Antibody design against a Campylobacterota DUF448 protein

The target was a DUF448 domain-containing protein from Campylobacterota, possibly a single domain of it. The site was an arginine-rich surface of strands and adjoining loops, and the binder was an antibody Fv. All structures and outcomes here came from model predictions, and none was measured.

Target sequence: MKKRVPIRMCIVCQKRELQNSLIRVQKRENKAVLYSGEGRSFYLCKACLSGKHISNIISGRMKIDKRSVEVLLKELSSNVED

Starting design: VH: QVQLQQWGAGLLKPSETLSLTCAVYGVSISDDDWYWIRQPPGKGLEWIGEIYDDEDANYNPSLKSRVTISVDTSKNQFSLKLSSVTAADTAVYYCARANFLRGGPAQVAIDIWGQGTMVTVSS VL: DIQMTQSPSSLSASVGDRVTITCRASQSISSRLNWYQQKPGKAPKLLIYAASSLQSGVPSRFSGSGSGTDFTLTISSLQPEDFATYYCQQSNSNPETFGQGTKLEIK

Structure prediction before any mutation:
């Protein structure tokens, strides 16, 4: 029997969603990067990628360099629209 | 049968750190999410925070600066630390299991609770 | 934070009565609403999850309904063991929050 999909929280809107419906990200050294398969992670819902001030919210809540967050968000927004 | 057994010091002085431990029996701690919840005497319930199977934690914003939840997978235990306590932190503290529900929308419920630990912070 | 408001705060009823307790969320939580029963000196016990699903081992006289912001717990025929405090709880968003409770007393 396959393991149940956990419920996780979007770091921006704090709504709970299925883990596999969220974008999984991690902090590496002060930068935001896509999850690599191990280590602590956090999550973003796709709807929040287009929200206002999300880089500030992520940077503040995760203590990550805001510029790194902006770069990742730009890349993620490009991929989601594709 | 899943059971939770909790322990820790029940009497603290102001400014001390509250430290509680919850042992999990009947299931691997890696299979579910785990909560801490508290209830001041004669009052309602307050969610303190959660810890996931990958050891990420989320906390109630009202407590975030003072709270840490940790897991020890080798002992099948998870713990709560709450620093700089005051009389306002006097409560019964519960550890609990968050059970996932499949399908949409995403659903979580607290189906197993520890026995509770009364923590009193002297004034 | 999503505020959960229960009504009434307390009520008195007799064995055999039908009882209705309501819970209102300050914003939509879809069906992400749970109900708990708590007796003095004991941990809460899950009754209803996902607004209307009955937890295993809970008597069928308990039922839940609602979605969005307005939710109801119903006990169709009160039994002596049902006198307790009842809490609703939303699991839609962090922090998860509980209603202030409804104390159900024997008349």
């Amino acid at each position: 029997m396959k393991k149940r999909v956990p419920i996780r929280m979007c770091i921006v809107c704090q709504k709970r969603e299925l883990q596999n419906s969220l974008i999984r990200v991690q902090k590496r050294e002060n930068k935001a990067v896509l999850y690599s398969g191990e280590g602590r992670s956090f999550y973003l819902c796709k709807a929040c990628l287009s929200g206002k001030h999300i880089s500030n919210i992520i940077s503040g809540r995760m203590k990550i360099d805001k510029r790194s967050v902006e770069v990742l968000l730009k890349e993620l927004s490009s991929n989601v629209e594709d | 049968q899943v059971q939770l057994q909790q322990w820790g010091a029940g009497l603290l002085k102001p400014s001390e750190t509250l430290s509680l431990t919850c042992a999990v029996y009947g299931v691997s701690i890696s299979d579910d999410d785990w909560y801490w919840i508290r209830q001041p005497p004669g009052k309602g319930l307050e969610w303190i925070g959660e810890i996931y199977d990958d050891e990420d934690a989320n906390y109630n914003p009202s407590l975030k600066s003072r709270v840490t939840i940790s897991v020890d997978t080798s002992k099948n235990q998870f713990s709560l630390k709450l620093s700089s306590v005051t009389a306002a932190d006097t409560a019964v503290y519960y550890c609990a299991r968050a059970n996932f529900l499949r399908g949409g929308p995403a659903q979580v419920a607290i189906d197993i609770w520890g026995q509770g630990t009364m923590v009193t912070v002297s004034s | 934070d999503i505020q959960m408001t229960q009504s009434p705060s307390s009520l008195s009823a007799s064995v055999g009565d039908r009882v209705t307790i309501t819970c209102r969320a300050s914003q939509s939580i879809s069906s992400r609403l749970n109900w708990y029963q708590q007796k003095p000196g004991k941990a809460p016990k899950l009754l209803i999850y996902a607004a209307s699903s009955l937890q295993s081992g809970v008597p069928s006289r308990f039922s839940g309904s609602g979605s969005g912001t307005d939710f109801t717990l119903t006990i169709s025929s009160l039994q002596p063991e049902d006198f307790a405090t009842y809490y609703c709880q939303q699991s839609n968003s962090n922090p998860e929050t509980f209603g202030q409770g409804t104390k159900l007393e024997i008349k």

Numbering is sequential along each chain, and binder residues are marked heavy or light. At the start, heavy Asp33, Glu50, Asp53 and Asp54 paired with target Lys3, Arg8, Arg16 and Arg24. Heavy CDR3 covered target Pro6 and Ile7, while light CDR3 ran along target Gln14 to Arg16. Each design was compared with the best so far, called the reference.

The first replacement was heavy Phe100Glu, in CDR3, where the phenylalanine lay against target Pro6 and Ile7 and its backbone hydrogen-bonded to target Arg4. It was predicted to be detrimental to binding and was not kept. No reliable pose emerged, so the cause was unclear.

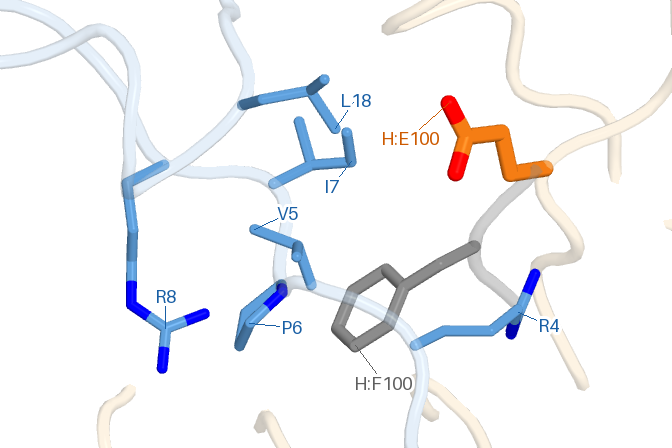
Heavy Phe100Glu with target Arg4 to Arg8 and Leu18, showing the old side chain in gray, the new one in orange and the target in blue. Dashes in these pictures mark polar contacts in a single prediction; the text counts only contacts that most of the models share.

Light Asn94Phe changed a CDR3 residue that touched target Met9, hydrogen-bonded to target Arg16 and made a backbone hydrogen bond with target Gln14. It appeared to enhance modeled binding and became the reference. The phenylalanine gave up the Arg16 bond but kept the backbone bond and packed against both Met9 and Gln14. A larger nonpolar surface probably suited the methionine.

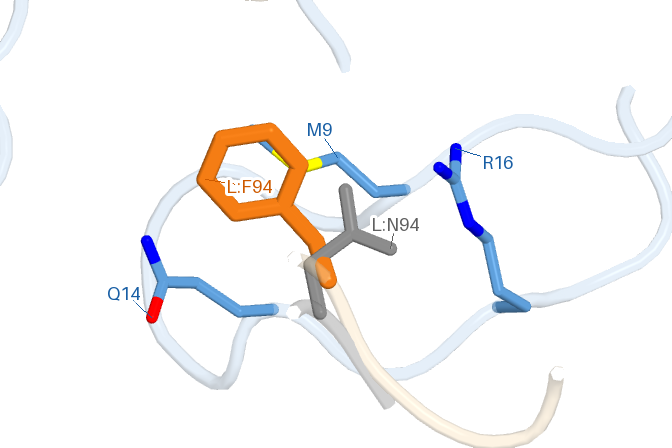
Light Asn94Phe with target Met9, Gln14 and Arg16.

Heavy Asn58Glu altered a CDR2 residue that now only grazed target Met9. Judged against the reference, it conferred greatly diminished predicted binding and was dropped. The binder could not be placed with confidence, leaving no contacts to interpret.

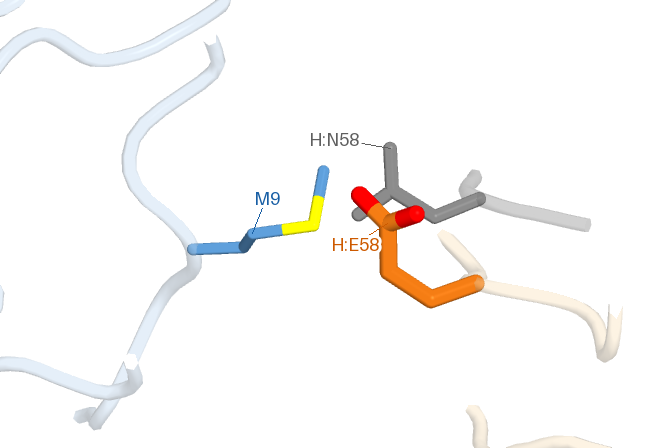
Heavy Asn58Glu with target Met9.

Heavy Phe100Glu was next made alongside light Phe94, with the old ring resting on target Pro6 and Ile7. In its presence, computed binding appeared much diminished, and the reference stood. The pose was again too uncertain to show why.

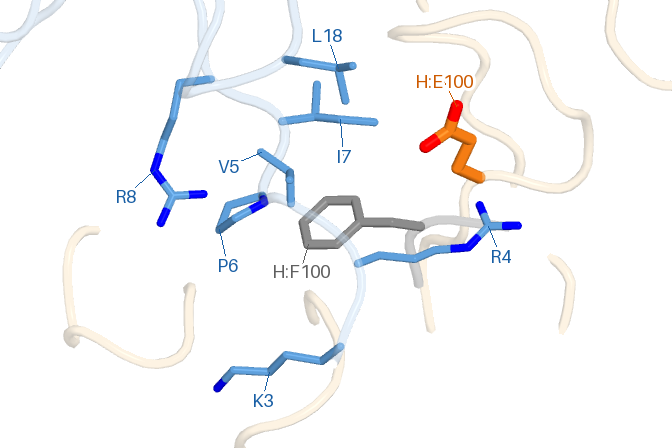
Heavy Phe100Glu with target Lys3 to Arg8 and Leu18.

Heavy Ala57Thr enlarged a CDR2 residue that had no consistent contact with the target. When it was introduced, the predicted complex was tighter, and this design became the reference. The threonine just reached target Arg40, and neighboring heavy Asn58 regained its packing on target Met9. The branched side chain may have steadied the loop, since its own contact seemed too small to explain the gain.

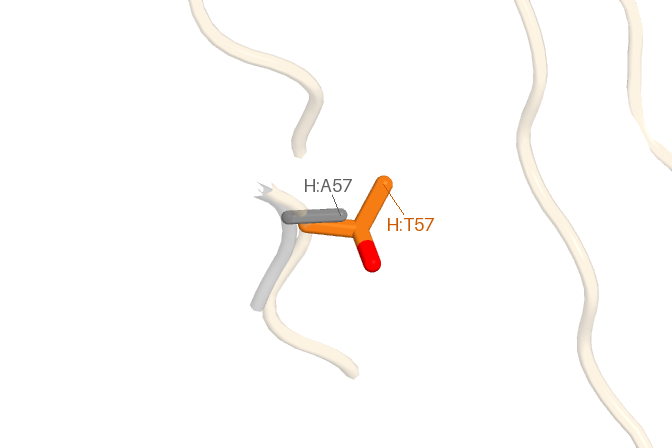
Heavy Ala57Thr, with no target residue close enough to be drawn.

Light Ser93Asp put an acid in CDR3 where the serine brushed target Gln14, Lys15 and Arg16. It was predicted to be strongly detrimental and was discarded. The aspartate formed no salt bridge with either basic residue, while light Asn92 lost its packing on Lys15 and heavy Asn58 its packing on target Met9. Heavy Asp56 did pair with target Arg40, but the unpartnered charge probably disturbed a closely fitted light loop.

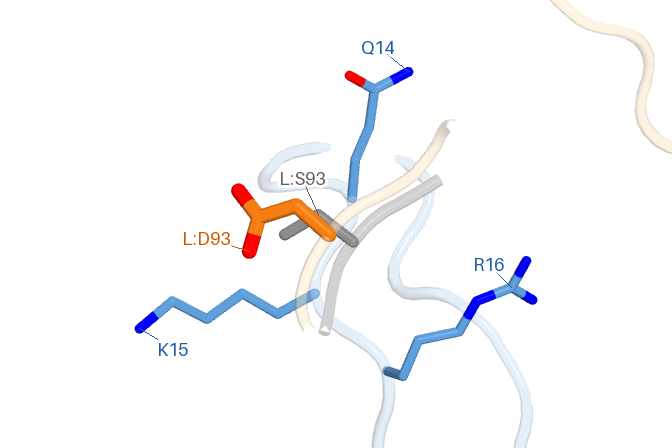
Light Ser93Asp with target Gln14, Lys15 and Arg16.

Light Glu96Leu replaced the CDR3 acid that formed a salt bridge with target Arg16. It appeared to impair modeled binding severely, and the glutamate stayed. Leucine packed against the arginine but could not balance its charge, the likely cost. Heavy Tyr52 also lost its hydrogen bond to Arg16, and heavy Asn58 and Val108 lost their packing on target Met9 and Ile7, respectively.

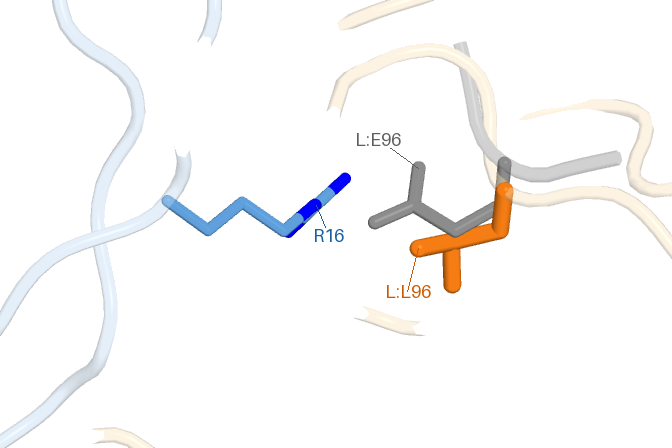
Light Glu96Leu with target Arg16.

Heavy Val108Tyr changed a CDR3 residue that sat against target Ile7. It conferred essentially no change in predicted binding and was not carried forward. The tyrosine kept that packing and hydrogen-bonded to the Ile7 backbone, and heavy Asp56 paired with target Arg40. However, heavy Phe100 moved from target Pro6 and Ile7 to Leu18, and heavy Ala106 left Ile7. The larger ring seemed to displace about as much as it added.

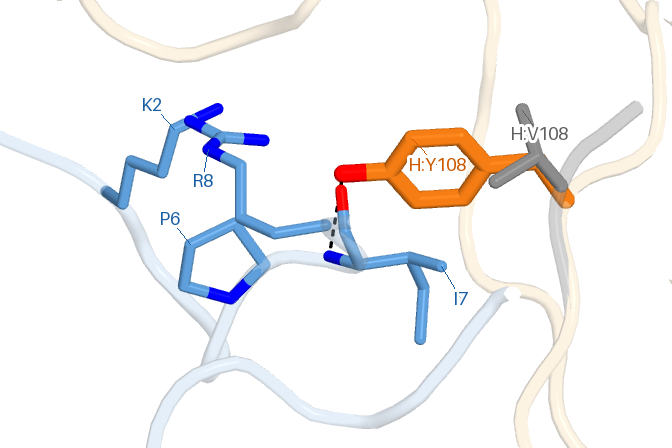
Heavy Val108Tyr with target Lys2, Pro6, Ile7 and Arg8.

Light Glu96Ile returned to the acid paired with target Arg16. With this replacement, computed binding appeared sharply diminished, and the reference was retained. Isoleucine packed on the arginine, which gained hydrogen bonds from heavy Tyr35 and the light Ser91 backbone while losing the one from heavy Tyr52. Taken with the leucine result, this suggested that neither packing nor neutral hydrogen bonds could stand in for the charge.

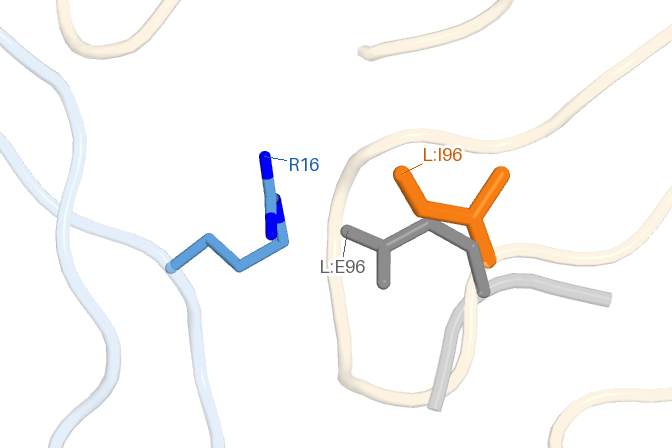
Light Glu96Ile with target Arg16.

Light Phe94Glu exchanged the ring lying against target Met9 and Gln14 for an acid. When it was introduced, the predicted complex was far weaker, so the phenylalanine remained. No dependable pose was found, although a charge would plausibly be a poor cover for methionine.

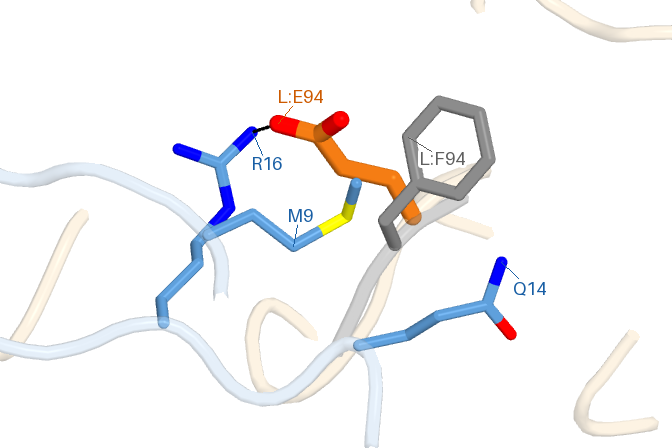
Light Phe94Glu with target Met9, Gln14 and Arg16.

Heavy Phe100Glu was then applied to the reference carrying both light Phe94 and heavy Thr57. Here the phenylalanine packed on target Arg4, Pro6 and Ile7, with a backbone hydrogen bond to Arg4. The replacement was predicted to be beneficial and became the reference. The glutamate formed a salt bridge with Arg4 and still packed on Pro6 and Ile7. Heavy Asp33, Asp53 and the Asp31 backbone also engaged Arg4, which no longer sat close to the like charge of heavy Arg102. This acidic cluster probably supplied the gain. Only heavy Thr57 separated this design from the previous Glu100 design, and the contacts did not explain how it reversed the outcome.

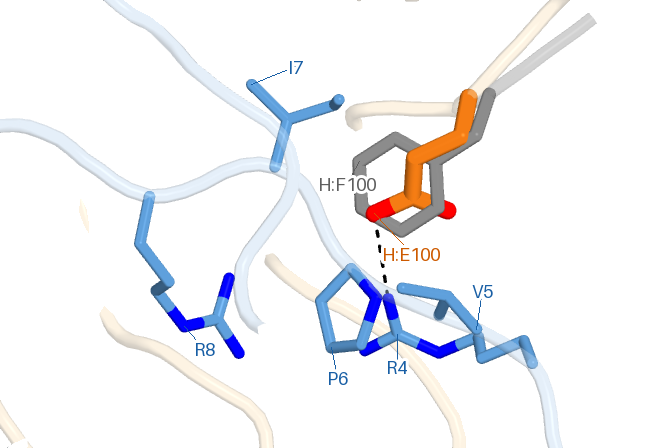
Heavy Phe100Glu with target Arg4 to Arg8.

Heavy Asp32Lys reversed a charge in CDR1, where the aspartate made only marginal contact with target Arg4. It appeared to impair modeled binding greatly and was set aside. The pose was unresolved, but a lysine among the acids gathered around Arg4 could have weakened their attraction for it.

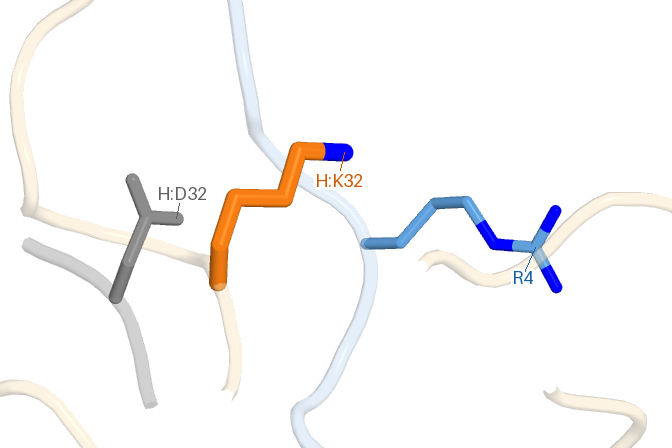
Heavy Asp32Lys with target Arg4.

Heavy Asn58Glu was made again, now that the asparagine both packed on target Met9 and hydrogen-bonded to target Arg40. Against the reference, it conferred much poorer predicted binding and was not adopted. The glutamate still touched Met9 but lost the Arg40 bond without forming a salt bridge. Heavy Asp54 replaced Asp33 on target Arg8, and heavy Tyr35 replaced Tyr52 on target Arg16. An extra charge in this already acidic loop may have been the difficulty on both occasions.

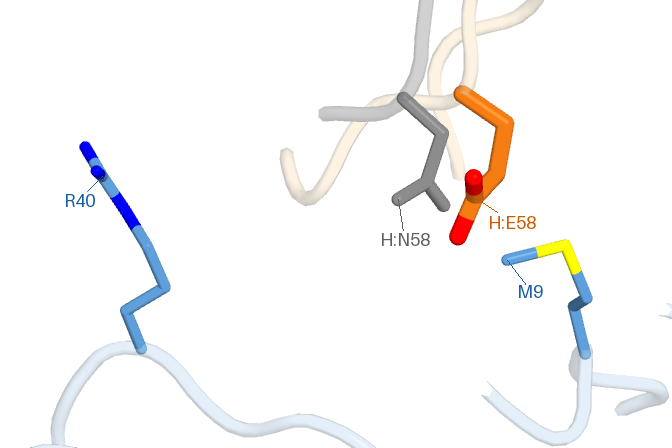
Heavy Asn58Glu with target Met9 and Arg40.

Heavy Gly104Ser added a side chain at a CDR3 position with no persistent target contact. In its presence, computed binding appeared greatly diminished, and the glycine was kept. The serine made no lasting contact either, while heavy Asp56 and Thr57 lost their hold on target Arg40 and Ser41. The loop may have needed the backbone freedom of glycine, though the contacts did not establish this.

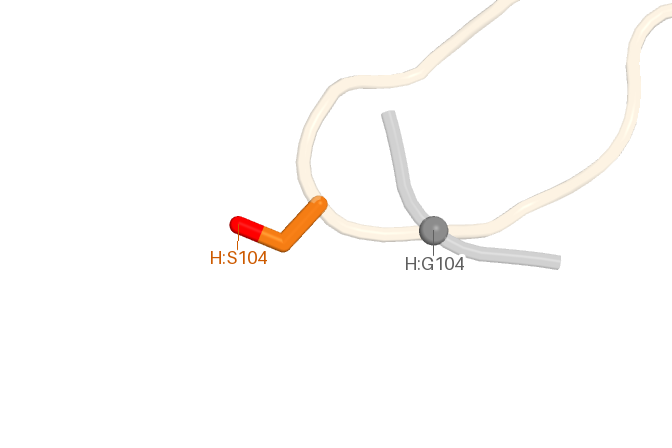
Heavy Gly104Ser, with no target residue near enough to be shown.

Light Arg32Gly removed a CDR1 side chain that paired with target Glu17 but also lay near the like charge of target Lys15. When it was introduced, the predicted complex was much weaker, and the reference was unchanged. There was no trustworthy pose to inspect. The salt bridge may have outweighed the repulsion, or glycine may have loosened the loop.

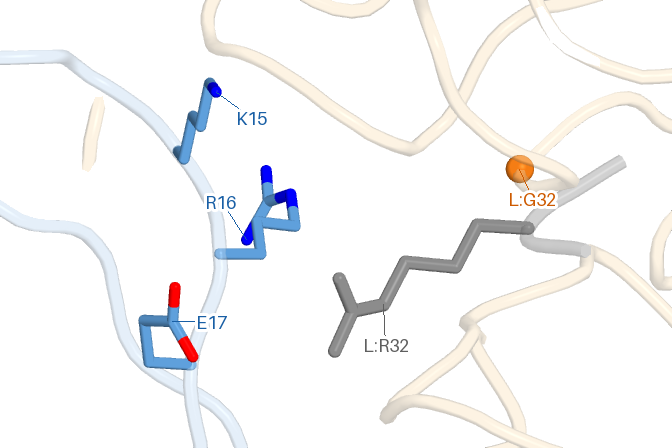
Light Arg32Gly with target Lys15, Arg16 and Glu17.

The best design overall combined light Asn94Phe with heavy Ala57Thr/Phe100Glu. It was predicted to bind far better than the starting design, and its interface was modeled with confidence.

Final design: VH: QVQLQQWGAGLLKPSETLSLTCAVYGVSISDDDWYWIRQPPGKGLEWIGEIYDDEDTNYNPSLKSRVTISVDTSKNQFSLKLSSVTAADTAVYYCARANELRGGPAQVAIDIWGQGTMVTVSS VL: DIQMTQSPSSLSASVGDRVTITCRASQSISSRLNWYQQKPGKAPKLLIYAASSLQSGVPSRFSGSGSGTDFTLTISSLQPEDFATYYCQQSNSFPETFGQGTKLEIK

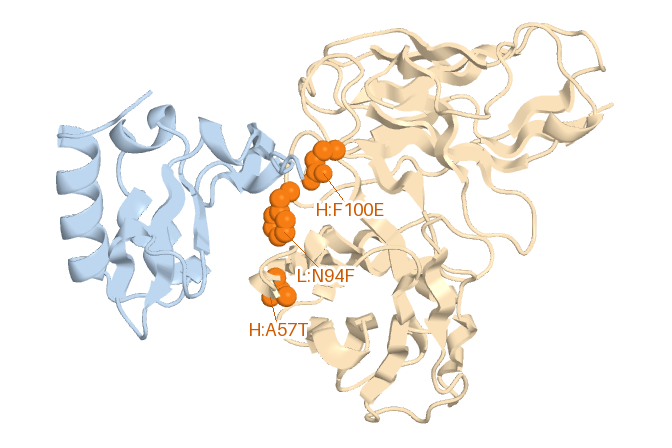
The whole final complex, with the target in pale blue, the binder in pale orange and the side chains that differ from the start as orange spheres.

The predictions favored acids placed where they could pair directly with target arginines: light Glu96 and heavy Glu50 at Arg16, heavy Asp33 and Asp53 at Arg4 and Arg8, and heavy Asp54 at Arg24. Heavy Glu100 at Arg4 helped only once heavy Thr57 was present. Elsewhere they favored an aromatic ring at light 94 over target Met9 and Gln14, neutral polar residues at heavy 57 and 58 beside target Arg40, and arginine at light 32 opposite target Glu17. Valine at heavy 108 sufficed for target Ile7.

Despite the basic site, the predictions argued against adding acids at light 93, light 94 or heavy 58. They also disfavored nonpolar residues at light 96, lysine at heavy 32, glycine at light 32 and serine in place of heavy Gly104.